User: How can an antibody grip a site where acidic side chains and a glycine-rich loop lie beside aromatic and aliphatic groups? The target is a bacterial phosphoribosyl-AMP cyclohydrolase.

Target sequence: MTLDPQIAARLKRNADGLVTAVVQERGSKDVLMVAWMDDAALARTLETREATYYSRSRGQQWVKGETSGHTQYVHSVRLDCDGDTVLLTVDQVGGACHTGDHSCFDADVLLHPQD

Starting antibody Fv: VH: EVQLQESGPSLVKPSQTLSLTCSVTGDSITDGNWSWIRKFPGNKLEYMGYIDDGGKAEYHPSLKSRISITRDTSKNQYYLQLNSVTTEDTATYYCARAVLEYWGQGTSVTVSS VL: DIVLTQSPATLSVTPGDSVSLSCRASQSVGHFLHWYQQKSHESPRLLIKYAEQLLSGIPSRFSGSGSGTDFTLSINSVETEDFGMYFCQQNRQLLATFGGGTKLEIK

Folding the sequences together gives this model.
Amino acid sequence: MTLDPQIAARLKRNADGLVTAVVQERGSKDVLMVAWMDDAALARTLETREATYYSRSRGQQWVKGETSGHTQYVHSVRLDCDGDTVLLTVDQVGGACHTGDHSCFDADVLLHPQD
Amino acid sequence: EVQLQESGPSLVKPSQTLSLTCSVTGDSITDGNWSWIRKFPGNKLEYMGYIDDGGKAEYHPSLKSRISITRDTSKNQYYLQLNSVTTEDTATYYCARAVLEYWGQGTSVTVSS
Amino acid sequence: DIVLTQSPATLSVTPGDSVSLSCRASQSVGHFLHWYQQKSHESPRLLIKYAEQLLSGIPSRFSGSGSGTDFTLSINSVETEDFGMYFCQQNRQLLATFGGGTKLEIK
Repeated sequence: MTLDPQIAARLKRNADGLVTAVVQERGSKDVLMVAWMDDAALARTLETREATYYSRSRGQQWVKGETSGHTQYVHSVRLDCDGDTVLLTVDQVGGACHTGDHSCFDADVLLHPQD
Repeated sequence: EVQLQESGPSLVKPSQTLSLTCSVTGDSITDGNWSWIRKFPGNKLEYMGYIDDGGKAEYHPSLKSRISITRDTSKNQYYLQLNSVTTEDTATYYCARAVLEYWGQGTSVTVSS
Repeated sequence: DIVLTQSPATLSVTPGDSVSLSCRASQSVGHFLHWYQQKSHESPRLLIKYAEQLLSGIPSRFSGSGSGTDFTLSINSVETEDFGMYFCQQNRQLLATFGGGTKLEIK
């Protein structure tokens, strides 16, 4: 899939041609995970509403939950003011993290919330 | 391309344990969730359960007391065991990968005296 | 469990007719609703994912719509190869469920 040239022109990619994706649960607004996207992953996400990321370790795209069933249906995608980060608001099936947790940020608390 | 193939007995006697094997090629069973589904003679489908990439299984509540899903990663196979079968367990059994895009061919099992 | 209720149970049509098949969920599944076709002696085939998204290789006469609890599969101008069973399936939960099916048969 090819990214809309008008969107592509607004992106500020890192040295590897990637932008950051912040993934947020619809409703709760919990941040679920952070991942990378190349142009093709973003294009697929926009076209299909299936959250698609770029794996640096595998050097390829992956559709979240395609094999695990822990899918993310994309409600909206917004670009930050600098163009280097996208915000995905998603409906998440099961846990978002490979650990099984709801959020990847459930793993370790470094500073506990104040009451 | 991922391919799944069911194997096992076509006839099982009531009160026995039904044991089926799903052989997977084209991908590792340590990648993804691997499911068992069955279709009854009246054309109803039932999702039975899955085994995840870490080897943890989850089961439909109606079957939980008598079902077991396991795997052998060295053979790239996963298994269904259904204990204490009755004639109501007569069905075609399928293995499939999440999100149920890839299905096996199905294996017909009759539970009869 | 999320119960999916399909209607009608059987739909008898002549090739060339246009039809709609209904699937209703007992609680919202958002867009996590998928449609399968199963012909005699075949495995189920995924036609539409996420309520509306036609899989590659599926004829454009198939379409899906809906969200939440009410979903429709439409076939414009039924062809003879379209006869068989149609199932909806939700995976809003990891333990999926299927609808009871609609049989599409020749009149």

Reply: It has to cover nonpolar surface while finding partners for the polar groups it buries. All structures and outcomes here are computed, from assessments of predicted interfaces, rather than measured. Residues are numbered sequentially along each chain, not by an antibody scheme.

User: What do light-chain Phe32Tyr and Tyr50Lys do to the starting design?

Reply: Light-chain Phe32, in CDR-L1, rests against target Tyr73, Asp91 and Val93, while light-chain Tyr50, in CDR-L2, meets target Glu50 and Tyr73. Predicted binding is far weaker. No reliable pose emerges, so contacts cannot explain the loss.

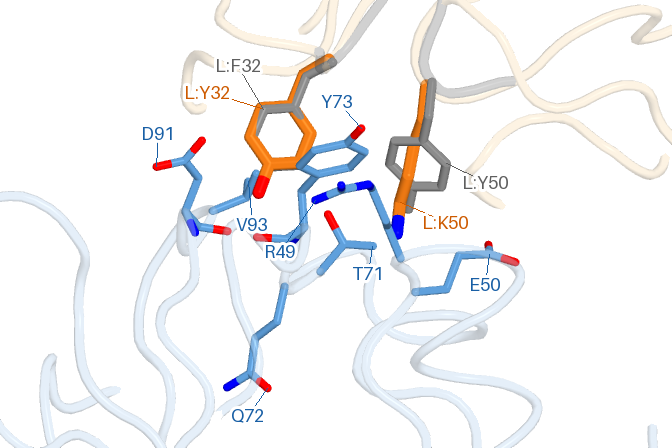
Light-chain Phe32Tyr and Tyr50Lys are overlaid on the earlier pose near target Glu50, Tyr73 and Asp91, with old side chains gray, new ones orange and target residues blue. In every panel, a dashed line is a polar contact in that particular model; the text follows the consensus of the predictions, so the two can differ.

User: What about light-chain Phe32Pro with Tyr50Trp?

Reply: This mutant replaces the same two rings around target Tyr73, and it comes out far behind in the prediction. Its placement is uncertain. Proline may distort the loop, or tryptophan may be too bulky.

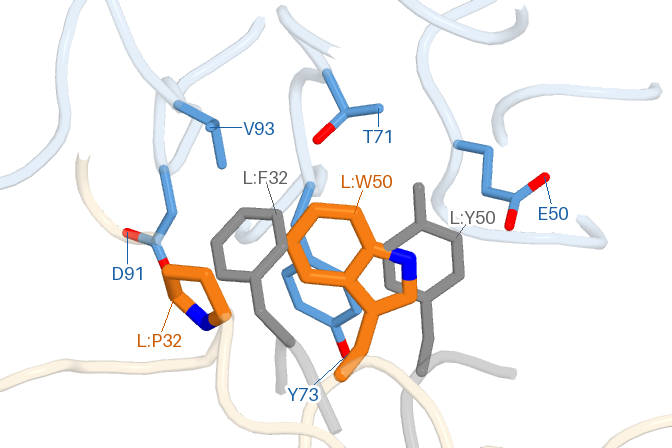
Light-chain Phe32Pro and Tyr50Trp appear with target Glu50, Tyr73 and Val93.

User: And light-chain His31Tyr with Leu94His?

Reply: Light-chain His31, in CDR-L1, touches target Tyr73, and light-chain Leu94, in CDR-L3, lies against target Gly69, His70 and Val93. The pair is predicted to diminish binding sharply, leaving no trustworthy pose. Histidine may be too polar for leucine's place, but neither mutation is isolated.

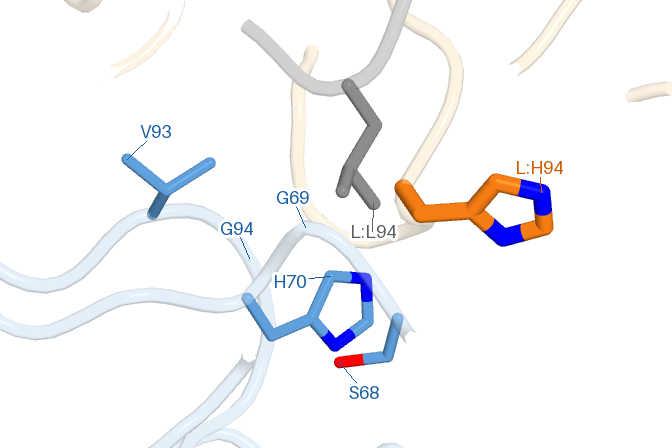
Light-chain Leu94His is shown beside target Gly69, His70 and Val93.

User: How do light-chain Asn91Ser and Ala96Tyr fare?

Reply: Both sit in CDR-L3, where the asparagine grazes target Val93 and the alanine has no consistent partner. Predicted binding is improved, making this the best design so far and the base for further mutations. The serine still grazes target Val93 and the tyrosine brushes target Gly69, while heavy-chain Val99 loses a backbone hydrogen bond to target Glu66. These contacts do not explain the gain.

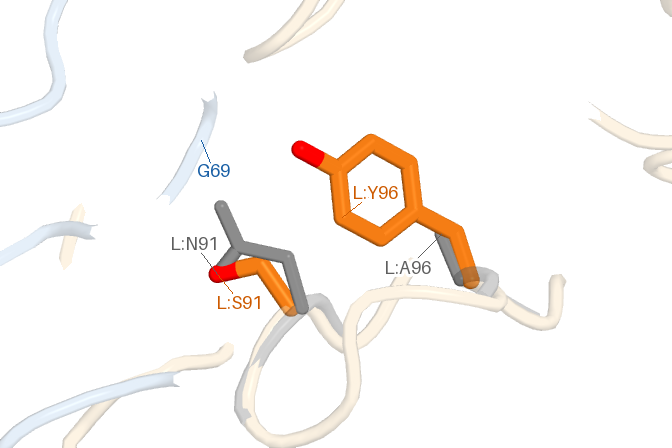
Light-chain Asn91Ser and Ala96Tyr are drawn with target Gly69.

User: What happens with light-chain Phe32His and Lys49Arg?

Reply: The phenylalanine covers target Tyr73, Asp91 and Val93, and the lysine, a framework residue, forms a salt bridge with target Glu50. Predicted binding is greatly reduced. The histidine retains only target Val93. The arginine keeps the bridge but sits near positively charged target Arg44, and heavy-chain Arg97 leaves target Thr67. Lost packing and repulsion may both contribute.

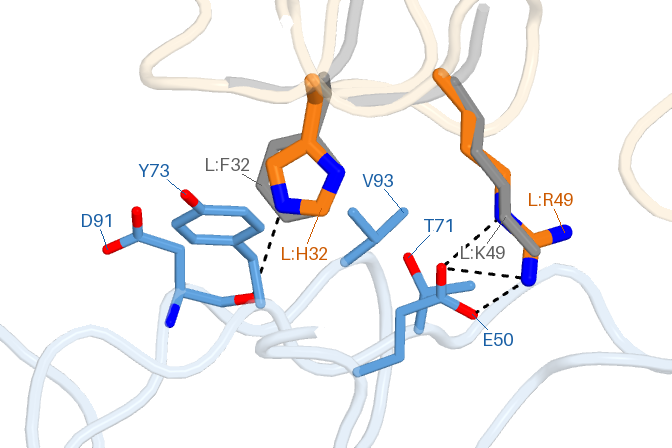
Light-chain Phe32His and Lys49Arg appear near target Glu50, Tyr73 and Val93.

User: How about light-chain His31Phe with Tyr50Arg?

Reply: Both original residues touch target Tyr73, and the tyrosine also meets target Glu50. The mutant falls far behind in the prediction and has no dependable pose. Arginine could pair with an acid, but charge may be a poor substitute for the ring.

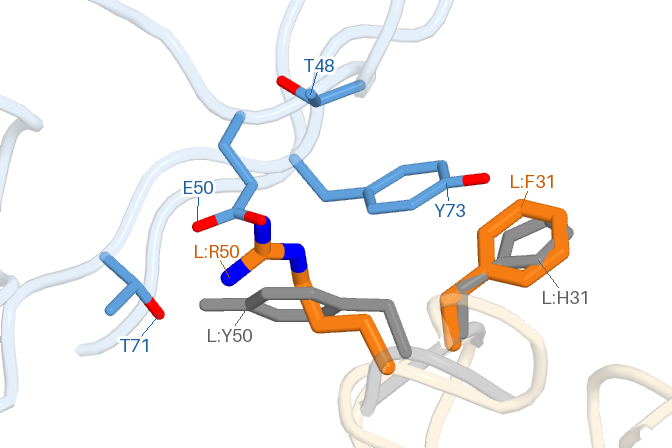
Light-chain His31Phe and Tyr50Arg are overlaid on the earlier pose beside target Glu50 and Tyr73.

User: What does light-chain Gln53Asn do?

Reply: This CDR-L2 glutamine leans on target Thr48 and hydrogen-bonds to its backbone. The mutation is predicted to boost binding and is carried forward. Asparagine keeps both contacts and adds a hydrogen bond to target Glu50, while light-chain Tyr50 gains contact with target Thr71. Being one carbon shorter probably places the amide within reach of both partners.

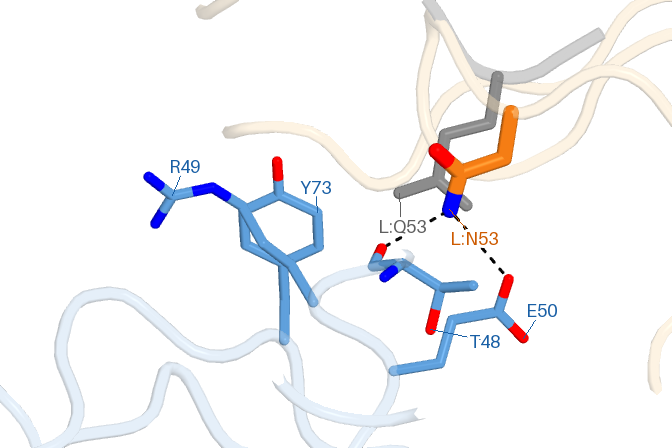
Light-chain Gln53Asn is shown with target Thr48 and Glu50.

User: And light-chain Asn53Arg?

Reply: The asparagine hydrogen-bonds to target Thr48 and Glu50. With arginine, predicted binding is weaker, so asparagine stays. A salt bridge to target Glu50 forms, but the backbone hydrogen bond disappears and light-chain Tyr50 loses target Thr71. A compact amide seems to fit better than a long, charged side chain.

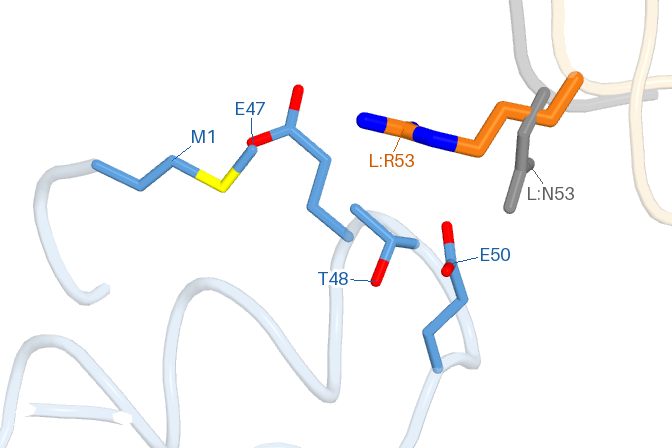
Light-chain Asn53Arg appears beside target Glu47, Thr48 and Glu50.

User: What comes of heavy-chain Arg97Leu with light-chain Arg92His?

Reply: The first arginine, in CDR-H3, rests on target Thr67, and the second, in CDR-L3, skims target Gln92 and Val93. Predicted binding is essentially unchanged, and neither mutation is kept. Leucine maintains the threonine contact and histidine skims the valine, suggesting that neither charge is essential.

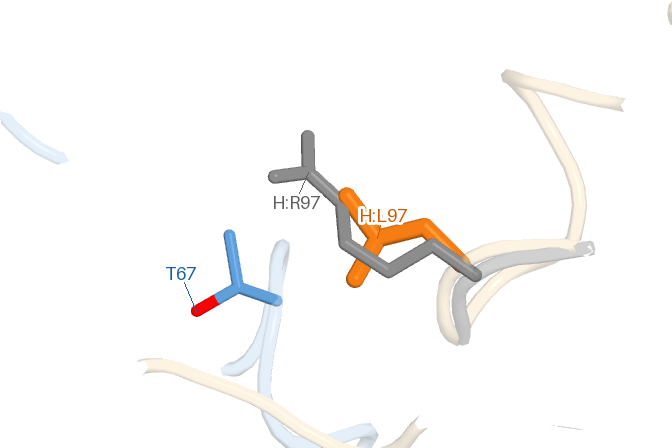
Heavy-chain Arg97Leu is drawn next to target Thr67.

User: What about heavy-chain Gly32Phe with light-chain Phe32Ile?

Reply: The CDR-H1 glycine hardly reaches target Thr67 and Ser68, while light-chain Phe32 spans target Tyr73, Asp91 and Val93. This mutant comes out about level in the prediction and is not adopted. Its new phenylalanine and heavy-chain Ala98 both meet target Thr67, and heavy-chain Glu101 no longer sits near like-charged target Glu66. However, the isoleucine keeps only target Tyr73, and CDR-L2 loses contacts. Gains and losses may cancel.

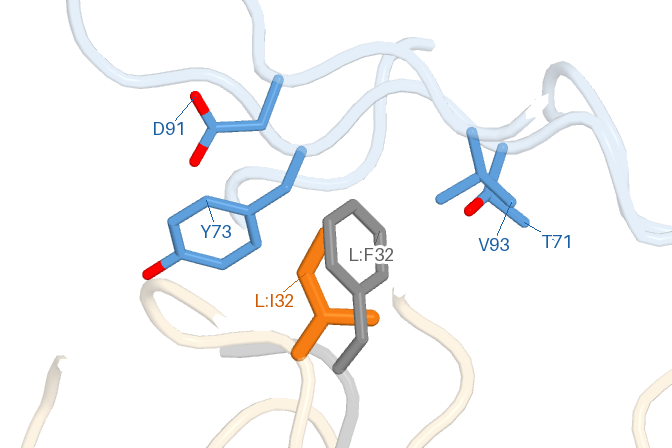
Light-chain Phe32Ile appears with target Tyr73, Asp91 and Val93.

User: How do light-chain His31Ser and Tyr50His fare?

Reply: The original histidine touches target Tyr73, and the tyrosine lies across target Glu50, Thr71 and Tyr73. Predicted binding is much weaker. Both replacements still reach target Tyr73, and the new histidine hydrogen-bonds to target Glu50 but misses Thr71. That glutamate loses its packing with light-chain Lys49 and its hydrogen bond with light-chain Asn53, so the smaller ring may unsettle a shared network.

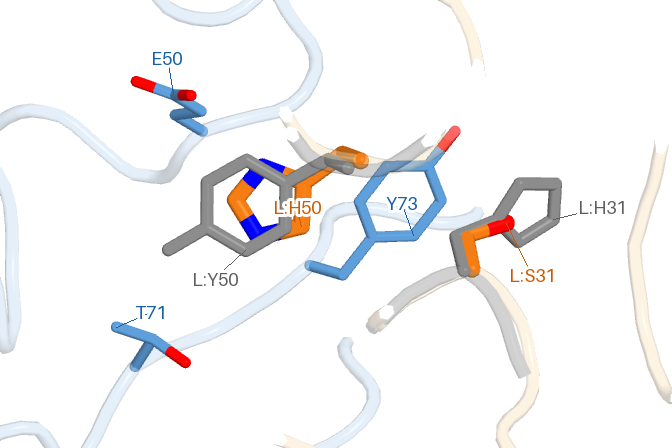
Light-chain His31Ser and Tyr50His are shown near target Glu50, Thr71 and Tyr73.

User: And light-chain Asn53Tyr with Leu94Phe?

Reply: The asparagine links target Thr48 and Glu50, and the leucine fits against target Gly69, His70 and Val93. Together the mutations are predicted to diminish binding severely. Either ring might crowd its site, though without a credible pose that remains a guess.

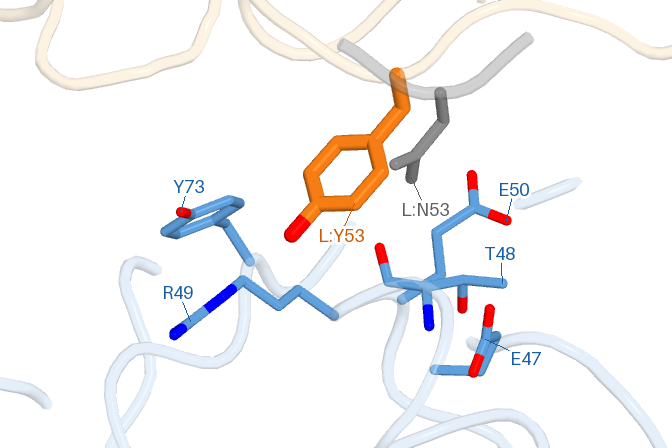
Light-chain Asn53Tyr is drawn with target Thr48, Arg49 and Glu50.

User: What if light-chain Leu94Phe comes with heavy-chain Arg97Thr?

Reply: The leucine has those same partners, and the arginine contacts target Thr67. The mutant comes out behind in the prediction. Neither replacement holds a steady contact, although heavy-chain Ala98 picks up target Thr67. Lost packing at either position could be responsible; a larger hydrophobic group does not guarantee more contact.

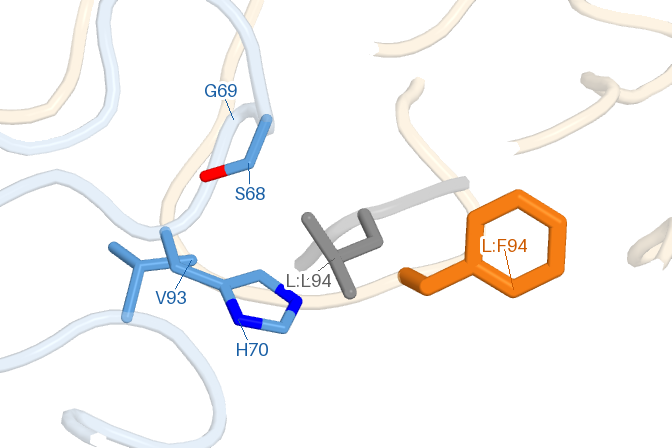
Light-chain Leu94Phe appears beside target Gly69, His70 and Val93.

User: What do heavy-chain Val99Gly and light-chain Ser91Asn do?

Reply: The CDR-H3 valine lightly touches target Gly65, Glu66, Gly69 and Thr71, and the serine grazes target Val93. Predicted binding is strongly reduced. Both replacements make only glancing contacts, while light-chain Tyr50 loses target Thr71 and light-chain Asn53 loses its bond to target Glu50. One or both positions may help to support neighbouring loops.

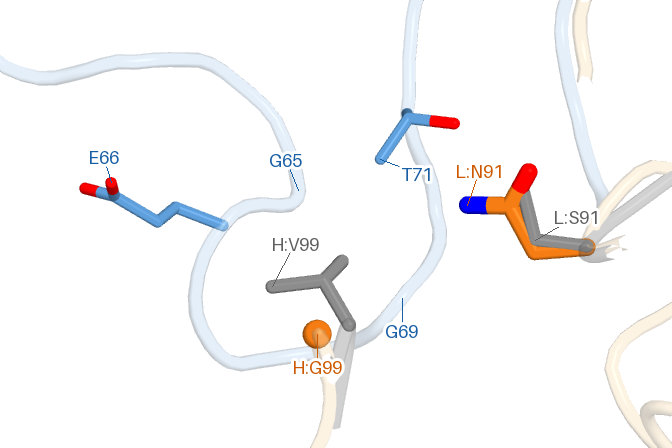
Heavy-chain Val99Gly and light-chain Ser91Asn are shown with target Glu66, Gly69 and Thr71.

User: How about heavy-chain Asn33Arg with light-chain His31Ser?

Reply: The CDR-H1 asparagine hydrogen-bonds to the backbone of target Thr67 and Ser68, and the histidine rests on target Tyr73. Predicted binding is weaker. The replacements preserve these contacts, which leaves the decline unexplained.

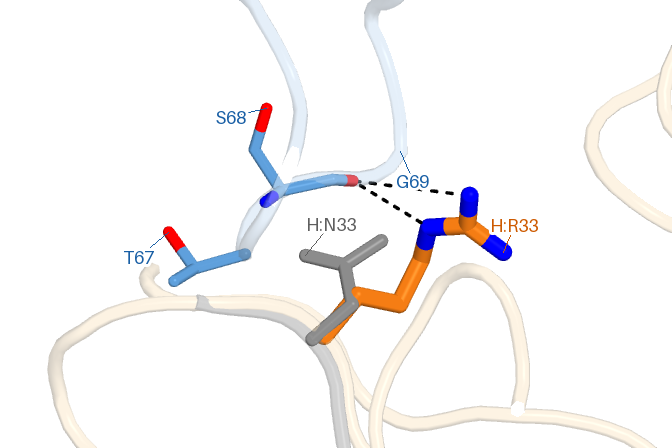
Heavy-chain Asn33Arg is drawn beside target Thr67, Ser68 and Gly69.

User: What happens with heavy-chain Gly32Ala and light-chain Gly30Ser?

Reply: The heavy-chain glycine just brushes target Thr67 and Ser68, and the light-chain one, in CDR-L1, has no stable contact. This mutant comes out ahead in the prediction and becomes the best design so far. The alanine settles against target Thr67, as does heavy-chain Ala98, and the serine hydrogen-bonds to target Asp91. Light-chain Phe32 gains target Thr71, and heavy-chain Glu101 is no longer close to target Glu66. Small side chains may fill gaps and steady the loops, though neither mutation can take sole credit.

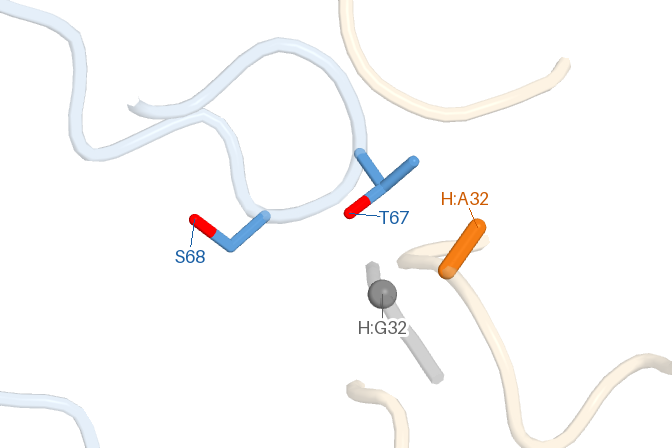
Heavy-chain Gly32Ala appears with target Thr67 and Ser68.

User: And light-chain Phe32Tyr on its own?

Reply: The phenylalanine now covers target Thr71, Tyr73, Asp91 and Val93. Adding the hydroxyl is predicted to diminish binding. Tyrosine hydrogen-bonds to the backbone of target Thr71, Tyr73 and Asp91, but no longer packs against the threonine. Those bonds may not repay the cost of stripping water from the hydroxyl.

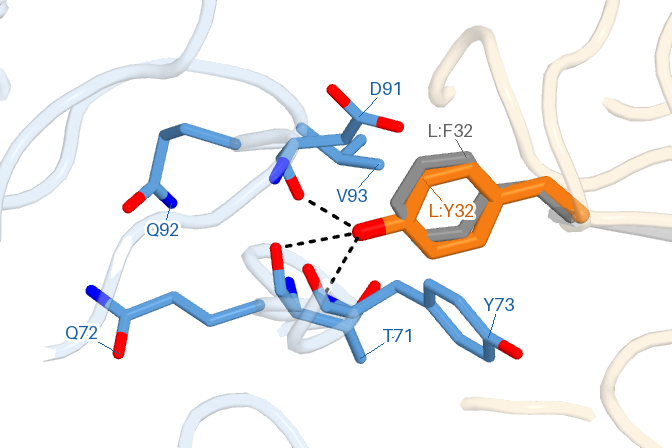
Light-chain Phe32Tyr is shown among target Thr71, Tyr73, Asp91 and Val93.

User: What about light-chain His31Tyr with Phe32Met?

Reply: Both original residues touch target Tyr73, with the phenylalanine also covering target Thr71, Asp91 and Val93. Predicted binding is reduced. The new tyrosine keeps the histidine's contact, but methionine holds only target Asp91 and Val93, and light-chain Asn53 loses its bond to target Glu50. A flexible chain probably covers this patch less well than a flat ring.

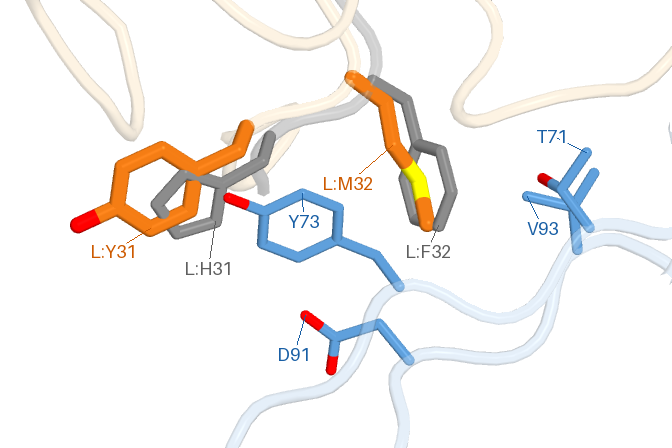
Light-chain His31Tyr and Phe32Met appear near target Thr71, Tyr73, Asp91 and Val93.

User: Which design is best overall?

Reply: It combines heavy-chain Gly32Ala with light-chain Gly30Ser, Gln53Asn, Asn91Ser and Ala96Tyr. Its predicted binding is far stronger than the starting design's, and its interface is modelled with confidence.

Final sequence: VH: EVQLQESGPSLVKPSQTLSLTCSVTGDSITDANWSWIRKFPGNKLEYMGYIDDGGKAEYHPSLKSRISITRDTSKNQYYLQLNSVTTEDTATYYCARAVLEYWGQGTSVTVSS VL: DIVLTQSPATLSVTPGDSVSLSCRASQSVSHFLHWYQQKSHESPRLLIKYAENLLSGIPSRFSGSGSGTDFTLSINSVETEDFGMYFCQQSRQLLYTFGGGTKLEIK

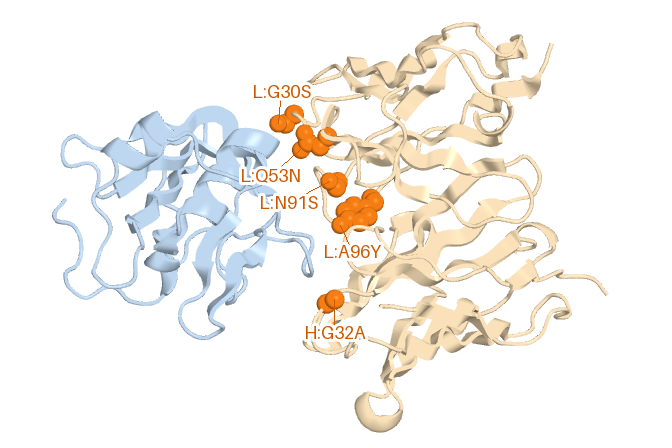
The whole complex shows the target in pale blue and the binder in pale orange, with side chains that differ from the start as orange spheres.

User: So what does this target want from a binder?

Reply: The predictions favor rings around target Tyr73, supplied by light-chain His31, Phe32 and Tyr50, with aliphatic light-chain Leu94 against target Gly69, His70 and Val93. Around that core they favor well-placed polar partners: positive light-chain Lys49 and the short amide of light-chain Asn53 for target Glu50, and the hydroxyl of light-chain Ser30 for target Asp91.

At the target loop containing Thr67 and Ser68, they favor nonpolar packing from heavy-chain Ala32 and Ala98, with backbone hydrogen bonds from heavy-chain Asn33. Light-chain Ser91 and Tyr96 are favored as a pair despite little direct contact.

They argue against a hydroxyl on light-chain Phe32 and against arginine at light-chain position 53. On the less direct evidence of paired mutations, they also discourage replacing light-chain Tyr50 or Leu94, or trimming heavy-chain Val99 to glycine. In these models, a new hydrogen bond or salt bridge tends to help when the surrounding packing survives.